# Substitution by substitution: a nanobody against a PilZ domain protein

The target was a PilZ domain-containing protein from Nitrospirota, possibly a single domain of it. Its binding site combined largely nonpolar strands with more polar loops.

Target sequence: MHSRGRLIPDARLRQRPSEDTTVTEQRQHVRYQVEFPAIFAGAPSGVGIVYNLGMGGCKVVSDLPVKTGIRFTVHLQTPEQPIAITIQAATVQWTLKHEFGVEFHEMLEQERTRLGQFLATQANVVP

Starting nanobody (VHH): QVQLQESGGGLVQAGGSLRLSCAASGRTLSDYNLGWFRQAPGKEREFVAAVFGNNGRTYNADSVKGRFTISRDNAKNTVSLQMNSLKPEDTAVYYCAAGEGKKRRGFLWSYWGQGTQVTVSS

Predicted starting complex, target first:
């Protein structure tokens, strides 16, 4: 999976070149390079900057004191939109210094649609 | 280099209102994320509200949603918190905070005021 996926670090764009013939239309969590604030509502609550984002989760840079397993609601303050996209429930999956990864678990259908529409406008795919 | 000073705290009866203000000096905060936090005795500091730098969007913590409103005045270099329908559980020291929205470390709340006491009596 990892090597066959041809995934690369965040600093490089990932492409699905024709030379990767082992991939036969697999669904993947595509991540897009973004930069905007998000509010984390829970215990603790706070703010961070989202740096990559997909339908299933995001990476965050923040001084919010989180641990793996913490649950909160996430309000994605996406650019140029008047109302934040709300993830009803999300969990911290990993932490490293001032960064943490978040997995999305619960999202109202209208929020899922809004997130999908936002991601469709993003050009910079992150492997 | 950025100094923040809160004012407007005090004693108020439940159901009452207060307006906190936070004045900044040293730098213009028009591009900063600005926020209010509070800490009650024996509790962790709690996020209350924020207004984001360039987009002007606001967010309130669920515990104060519908009762508190954050606003910024870039001309006066201030941020305010209008607190309505106050409850005894809103009793805390309220802190103003700022983080630069344009720099990667600006999402960290790097500047804090010294706090203003709000006490809500039954």
């Amino acid at each position: 999976m990892h090597s066959r996926g041809r995934l690369i670090p965040d600093a490089r764009l990932r492409q699905r070149p024709s030379e990767d013939t082992t991939v036969t239309e697999q669904r993947q969590h595509v991540r897009y390079q973004v930069e905007f604030p998000a509010i984390f509502a829970g215990a603790p609550s706070g703010v961070g900057i989202v740096y990559n984002l997909g339908m299933g989760g995001c990476k965050v840079v923040s001084d919010l004191p989180v641990k793996t397993g913490i649950r909160f609601t996430v309000h994605l303050q996406t650019p140029e939109q008047p109302i934040a996209i709300t993830i009803q429930a999300a969990t911290v999956q990993w932490t490293l210094k001032h960064e943490f990864g978040v997995e999305f678990h619960e999202m109202l259908e209208q929020e899922r649609t809004r997130l999908g529409q936002f991601l469709a406008t993003q050009a910079n795919v992150v492997p | 280099q950025v100094q923040l000073q809160e004012s407007g705290g005090g004693l108020v009866q439940a159901g009452g209102s207060l307006r906190l203000s936070c004045a900044a000096s040293g730098r213009t905060l028009s591009d900063y994320n600005l926020g209010w936090f509070r800490q009650a005795p024996g509790k962790e500091r709690e996020f209350v509200a924020a207004v984001f730098g360039n987009n002007g969007r606001t967010y309130n913590a669920d515990s104060v949603k519908g009762r508190f409103t954050i606003s910024r005045d870039n001309a006066k270099n201030t941020v305010s918190l209008q607190m309505n329908s106050l409850k005894p559980e809103d009793t805390a020291v309220y802190y103003c905070a700022a983080g630069e929205g344009k720099k990667r470390r600006g999402f960290l709340w790097s500047y804090w005021g010294q706090g203003t006491q709000v006490t809500v009596s039954s």

All structures and outcomes here were computed rather than measured. Numbering runs sequentially along each chain, not by an antibody scheme, and residues belong to the binder unless assigned to the target. Each variant was built on and compared with the reference, the best design up to that point.

## 1. Tyr59 to Phe, Arg104 to Ile, Trp109 to Asp

With these substitutions, the binder was predicted to rank below the reference. In CDR3, Arg104 had hydrogen-bonded to target Tyr51 and Trp109 had rested against target Val47, while Tyr59 in CDR2 had grazed target Ile39 and Gln77. The variant could not be placed reliably, but isoleucine cannot form that side-chain bond, and aspartate probably suited the nonpolar valine poorly.

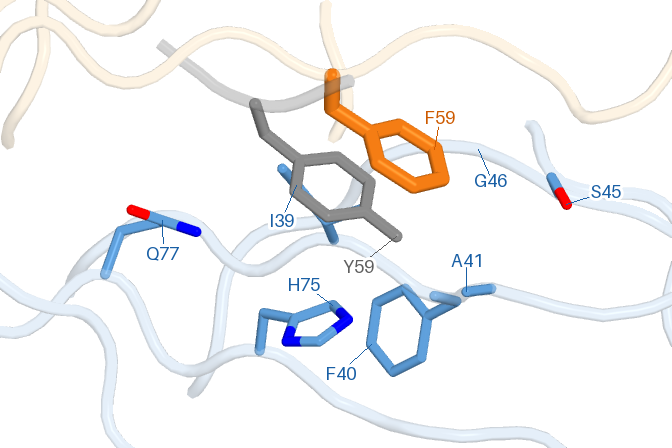
Tyr59 to Phe near target Ile39 and Gln77, with the old side chain gray, the new one orange and target residues blue. In every panel, a dashed line is a polar contact in that particular model; a bond that most other predictions lack is treated as absent in the text.

## 2. Asn55 to Ile, Phe107 to Met, Leu108 to Asp

These changes left the nanobody a much weaker predicted binder, with no dependable pose. Asn55 in CDR2 had lacked a steady partner, but in CDR3 Phe107 had met target Ile49, and Leu108 target Ser62 and Asp63. An aspartate at 108 may have been repelled by target Asp63.

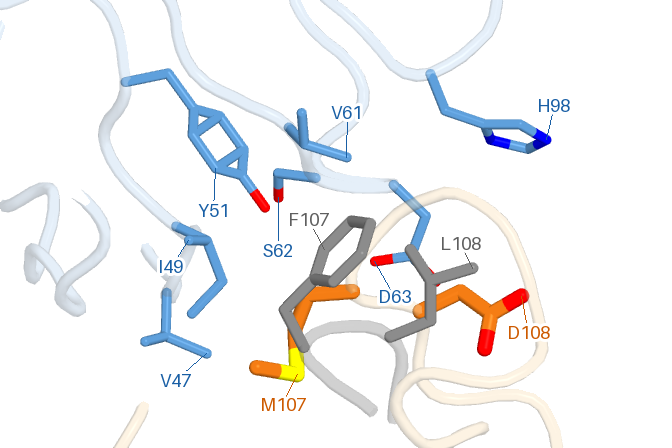
Phe107 to Met and Leu108 to Asp near target Ile49 and Asp63.

## 3. Arg57 to Tyr, Tyr59 to Phe, Phe107 to Pro

This set yielded a binder expected to grip about as firmly as the reference, which was retained. In a shifted pose, Tyr57 in CDR2 only brushed target Glu80, giving up arginine's hydrogen bonds to the backbone of target Thr78 and Gln81. Phe59 settled against target Pro37, Ile39 and Gln77, and position 107 traded target Ile49 for His98. Gains and losses apparently balanced.

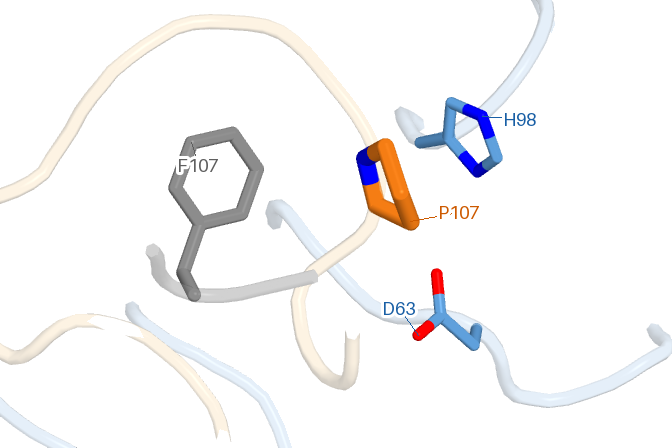
Phe107 to Pro near target Asp63 and His98, with the old binder laid onto the new pose.

## 4. Phe52 to Thr, Gly99 to Ala, Trp109 to Phe

Here the direction of predicted binding was steeply downward. Phe52 in CDR2 had covered target Pro37 and Val47, and Trp109 had shared that valine; Gly99 in CDR3 had made no lasting contact. Shrinking both aromatics may have uncovered this nonpolar patch, although the new pose was uncertain.

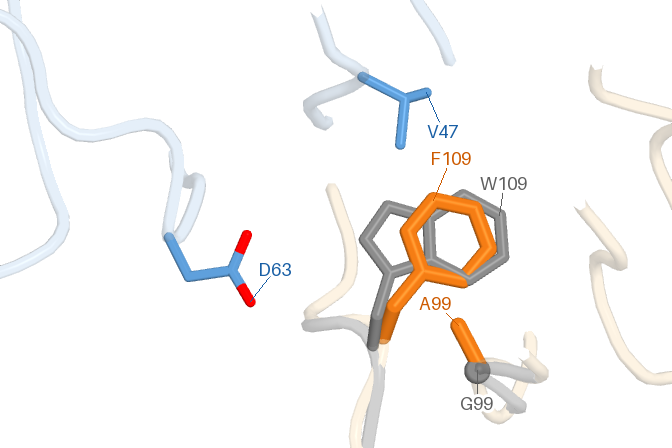
Trp109 to Phe and Gly99 to Ala, overlaid on the earlier pose, with target Val47 and Asp63.

## 5. Tyr59 to Glu, Phe107 to Tyr, Leu108 to Ile

So altered, the binder likely ranked far below the reference in modelled affinity. The substitutions put a charge where Tyr59 had skimmed target Ile39, a hydroxyl on the ring that had met target Ile49, and different branching at 108. Without a trustworthy pose, their effects could not be separated.

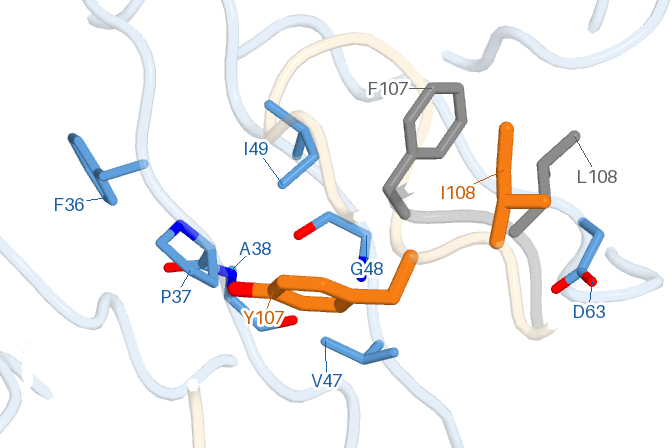
Phe107 to Tyr and Leu108 to Ile, overlaid on the earlier pose, near target Val47 and Ile49.

## 6. Phe52 to Asn, Tyr59 to Leu, Trp109 to Tyr

These substitutions left a far weaker computed binder, and its placement was unresolved. The rings facing target Pro37 and Val47 gave way to smaller, more polar groups, and position 59 lost its ring. Poorer nonpolar burial was a plausible cause.

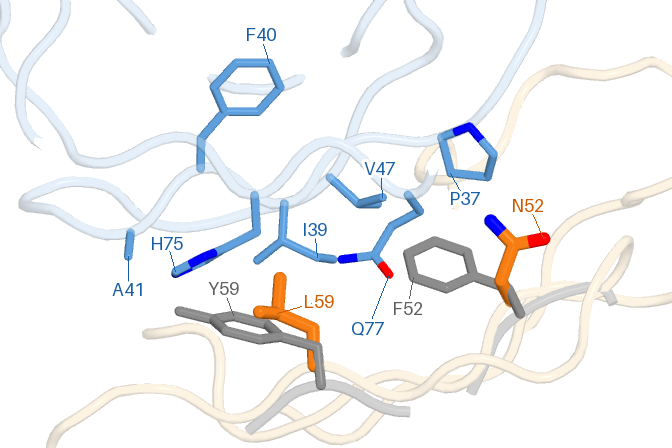
Tyr59 to Leu and Phe52 to Asn, overlaid on the earlier pose, near target Pro37, Ile39 and Val47.

## 7. Phe52 to Ala, Asn55 to Leu, Leu108 to Gly

This combination yielded a binder predicted to hold on much less firmly. No reliable complex emerged. Alanine removed the ring over target Pro37 and Val47, while glycine removed the side chain beside target Ser62 and Asp63 and may have loosened CDR3.

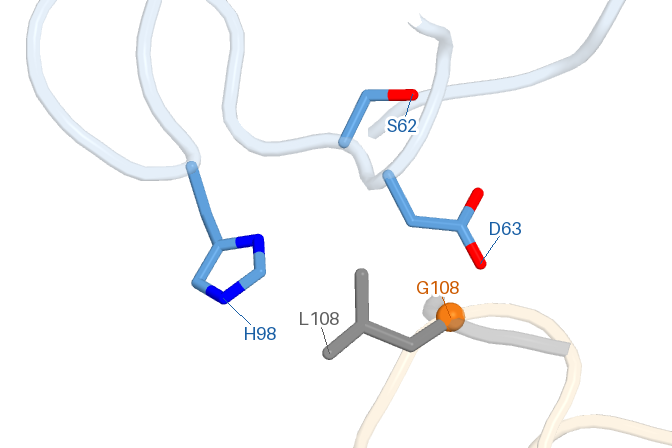
Leu108 to Gly, overlaid on the earlier pose, near target Ser62 and Asp63.

## 8. Tyr59 to Arg, Phe107 to Met, Trp109 to Phe

Computed binding moved sharply downward, and the pose was undetermined. Methionine and phenylalanine kept nonpolar character where the reference had met target Ile49 and Val47. Their changed shapes, or the new charge near target Ile39, may have been responsible.

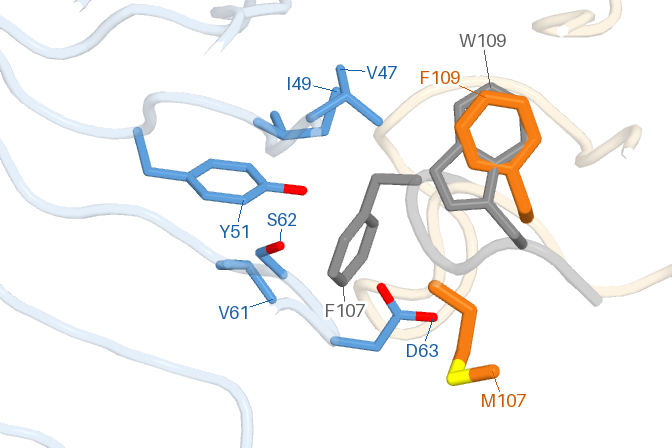
Phe107 to Met and Trp109 to Phe, overlaid on the earlier pose, near target Val47 and Ile49.

## 9. Asn55 to Arg, Tyr59 to Ser, Leu108 to Asn

With these changes, the binder was expected to rank well below the reference. Small polar groups replaced the ring near target Ile39 and the leucine beside target Ser62, and position 55 gained a charge. Lost nonpolar surface may have mattered, but no credible pose was available to show it.

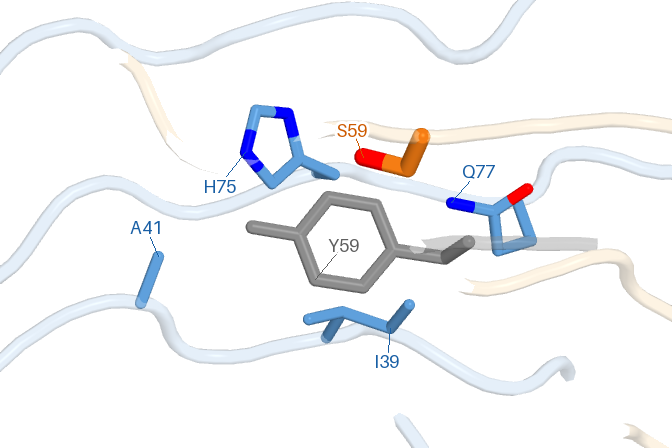
Tyr59 to Ser near target Ile39, His75 and Gln77.

## 10. Tyr59 to Phe, Arg104 to Ile, Leu108 to His

This set left the nanobody a much weaker modelled binder, without a settled pose. Phe59 had been tolerated in variant 3, so suspicion fell more on losing the Arg104 hydrogen bond to target Tyr51, or on the more polar residue at 108.

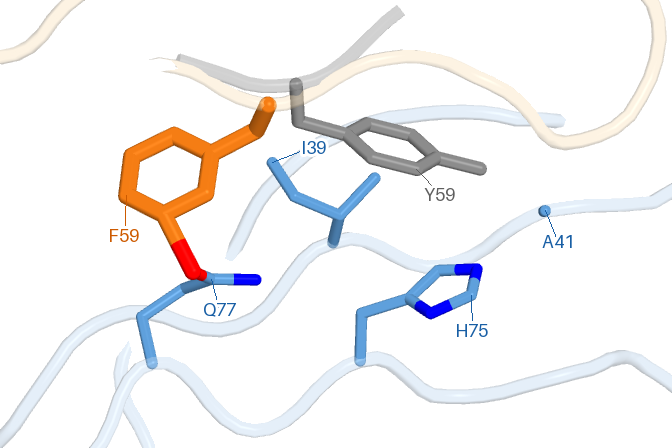
Tyr59 to Phe near target Ile39, Ala41 and His75.

## 11. Tyr59 to His, Arg105 to Tyr, Phe107 to Ile

These substitutions yielded a far looser predicted grip. Tyr59 had made only glancing contacts, as had Arg105 of CDR3 with target His98, while Phe107 had leaned on target Ile49. The variant's placement was unclear, and the old contacts did little to explain so large a drop.

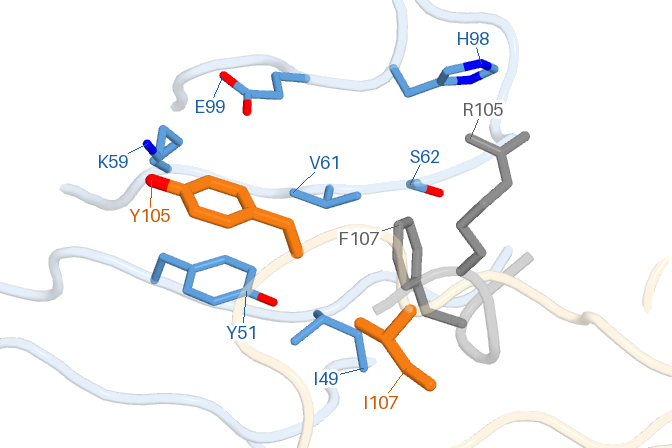
Phe107 to Ile and Arg105 to Tyr near target Ile49, Tyr51 and His98.

## 12. Thr28 to Ser, Arg57 to Asn, Lys103 to Arg

Predicted binding moved sharply upward, and this variant replaced the starting design as the reference. In a shifted pose, Asn57 hydrogen-bonded to target Gln77 and the backbone of target Pro82, in place of arginine's bonds to target Thr78 and Gln81. Asn54 and Asn55 also bonded to target Gln77, perhaps because the shorter side chain let CDR2 approach.

In CDR3, Lys103 had lacked a steady partner, whereas Arg103 lay against target Tyr51 and Val61 and made a backbone hydrogen bond to target Glu35. Position 28 in CDR1 stayed out of contact. Phe107 lost target Ile49, suggesting that this contact was dispensable. No single substitution could be credited.

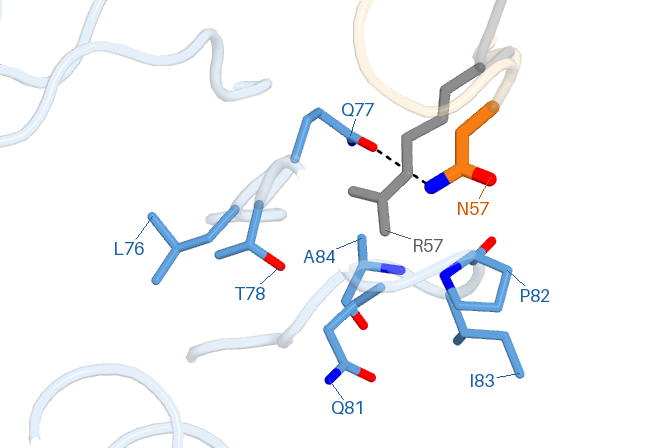
Arg57 to Asn near target Gln77, Gln81 and Pro82.

## 13. Glu100 to Asp, Gly101 to Ala, Arg103 to Lys

With these CDR3 changes, the binder was predicted to rank far below the new reference. Lys103 merely brushed target Glu35 and no longer reached target Tyr51 or Val61, and neither Asp100 nor Ala101 held a contact. Asn55 and Asn57 lost hydrogen bonds to target Gln77 and Pro82, respectively, and a new salt bridge from Arg105 to target Glu99 evidently did not compensate. Arginine's broad, flat end may have fitted position 103 better than lysine's amine.

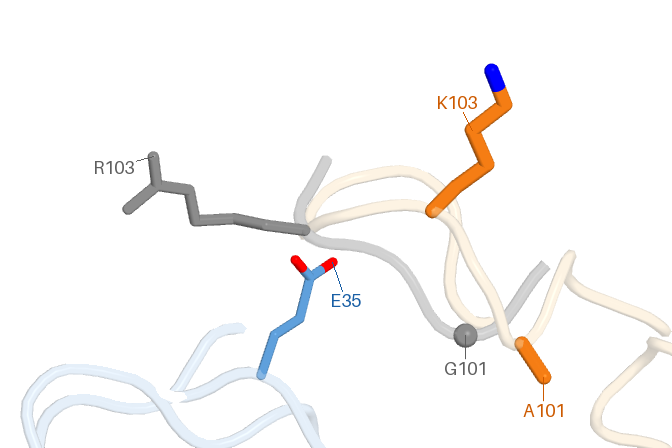
Arg103 to Lys and Gly101 to Ala near target Glu35, with the old binder laid onto the new pose.

## 14. Phe52 to Trp, Arg103 to Phe, Leu108 to Ile

These substitutions left a much weaker predicted binder. Trp52 kept phenylalanine's partners, and Ile108 added target Gly48 and Ser62. Phe103 met target Ile49 and Val61 but gave up target Glu35 and Tyr51, while Asn54 and Asn55 lost their bonds to target Gln77. Added nonpolar bulk apparently could not replace those hydrogen bonds.

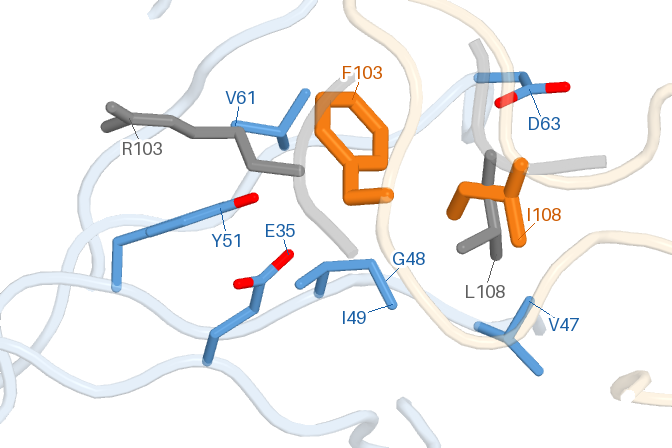
Leu108 to Ile and Arg103 to Phe near target Glu35, Ile49 and Val61.

## 15. Gly53 to Ala, Arg105 to Tyr, Leu108 to Phe

This set yielded a binder expected to grip more firmly, and it became the reference. Phe108 kept leucine's contacts with target Val47 and Ile49 and its backbone hydrogen bond to target Asp63, and also reached target Pro37 and Gly48. Positions 53 (CDR2) and 105 had no steady partner before or after, and Lys102 lost contact with target Glu35. The ring's wider coverage was a plausible explanation, though it was not tested alone.

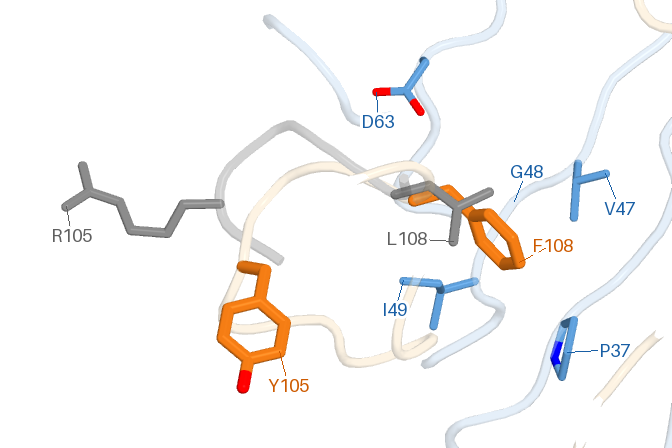
Leu108 to Phe and Arg105 to Tyr, with target Pro37, Val47 and Ile49.

## 16. Asn54 to Thr, Asn57 to Glu, Gly106 to Leu

Modelled binding went steeply downward, so the reference stood. Asn54 had hydrogen-bonded to the backbone of target Gln77 and Glu80, and Asn57 to target Gln77 and the backbone of target Gln81. Gly106 in CDR3 had lightly touched target Val61 and His98. Broken bonds or crowding by leucine were possible causes, but the variant could not be positioned with confidence.

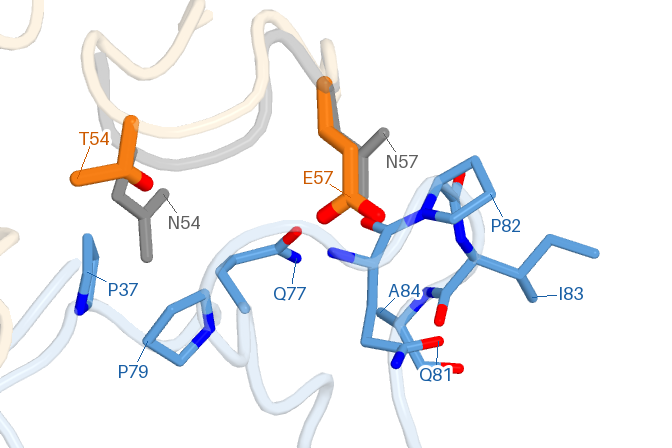
Asn57 to Glu and Asn54 to Thr, overlaid on the earlier pose, near target Gln77, Pro79 and Gln81.

## What the predictions favored

Variant 15 was the best overall, predicted to bind far better than the start and with a confidently modelled interface. It carried Thr28 to Ser, Gly53 to Ala, Arg57 to Asn, Lys103 to Arg, Arg105 to Tyr and Leu108 to Phe.

Final sequence: QVQLQESGGGLVQAGGSLRLSCAASGRSLSDYNLGWFRQAPGKEREFVAAVFANNGNTYNADSVKGRFTISRDNAKNTVSLQMNSLKPEDTAVYYCAAGEGKRRYGFFWSYWGQGTQVTVSS

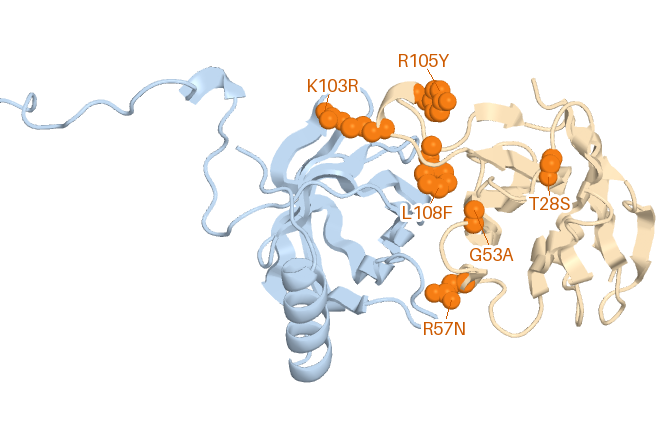
The final complex, with the target pale blue, the binder pale orange and side chains that differ from the start as orange spheres.

The predictions favored aromatic side chains over the target's nonpolar Pro37, Ile39, Val47 and Ile49, supplied by the binder's framework Phe47 together with Phe52, Tyr59, Phe108 and Trp109. Against the target loop from Gln77 to Gln81, they favored short, neutral hydrogen-bonding groups: asparagines at 54, 55 and 57. At 103 they favored arginine, which lay against target Tyr51 and Val61 and, in the final design, formed a salt bridge with target Glu99.

Because substitutions always came in groups, the warnings remained tentative. The predictions disfavored variants with small or polar residues at 52 or 108, a replacement for Trp109, isoleucine at 104, lysine or phenylalanine at 103, or disrupted hydrogen bonds around target Gln77.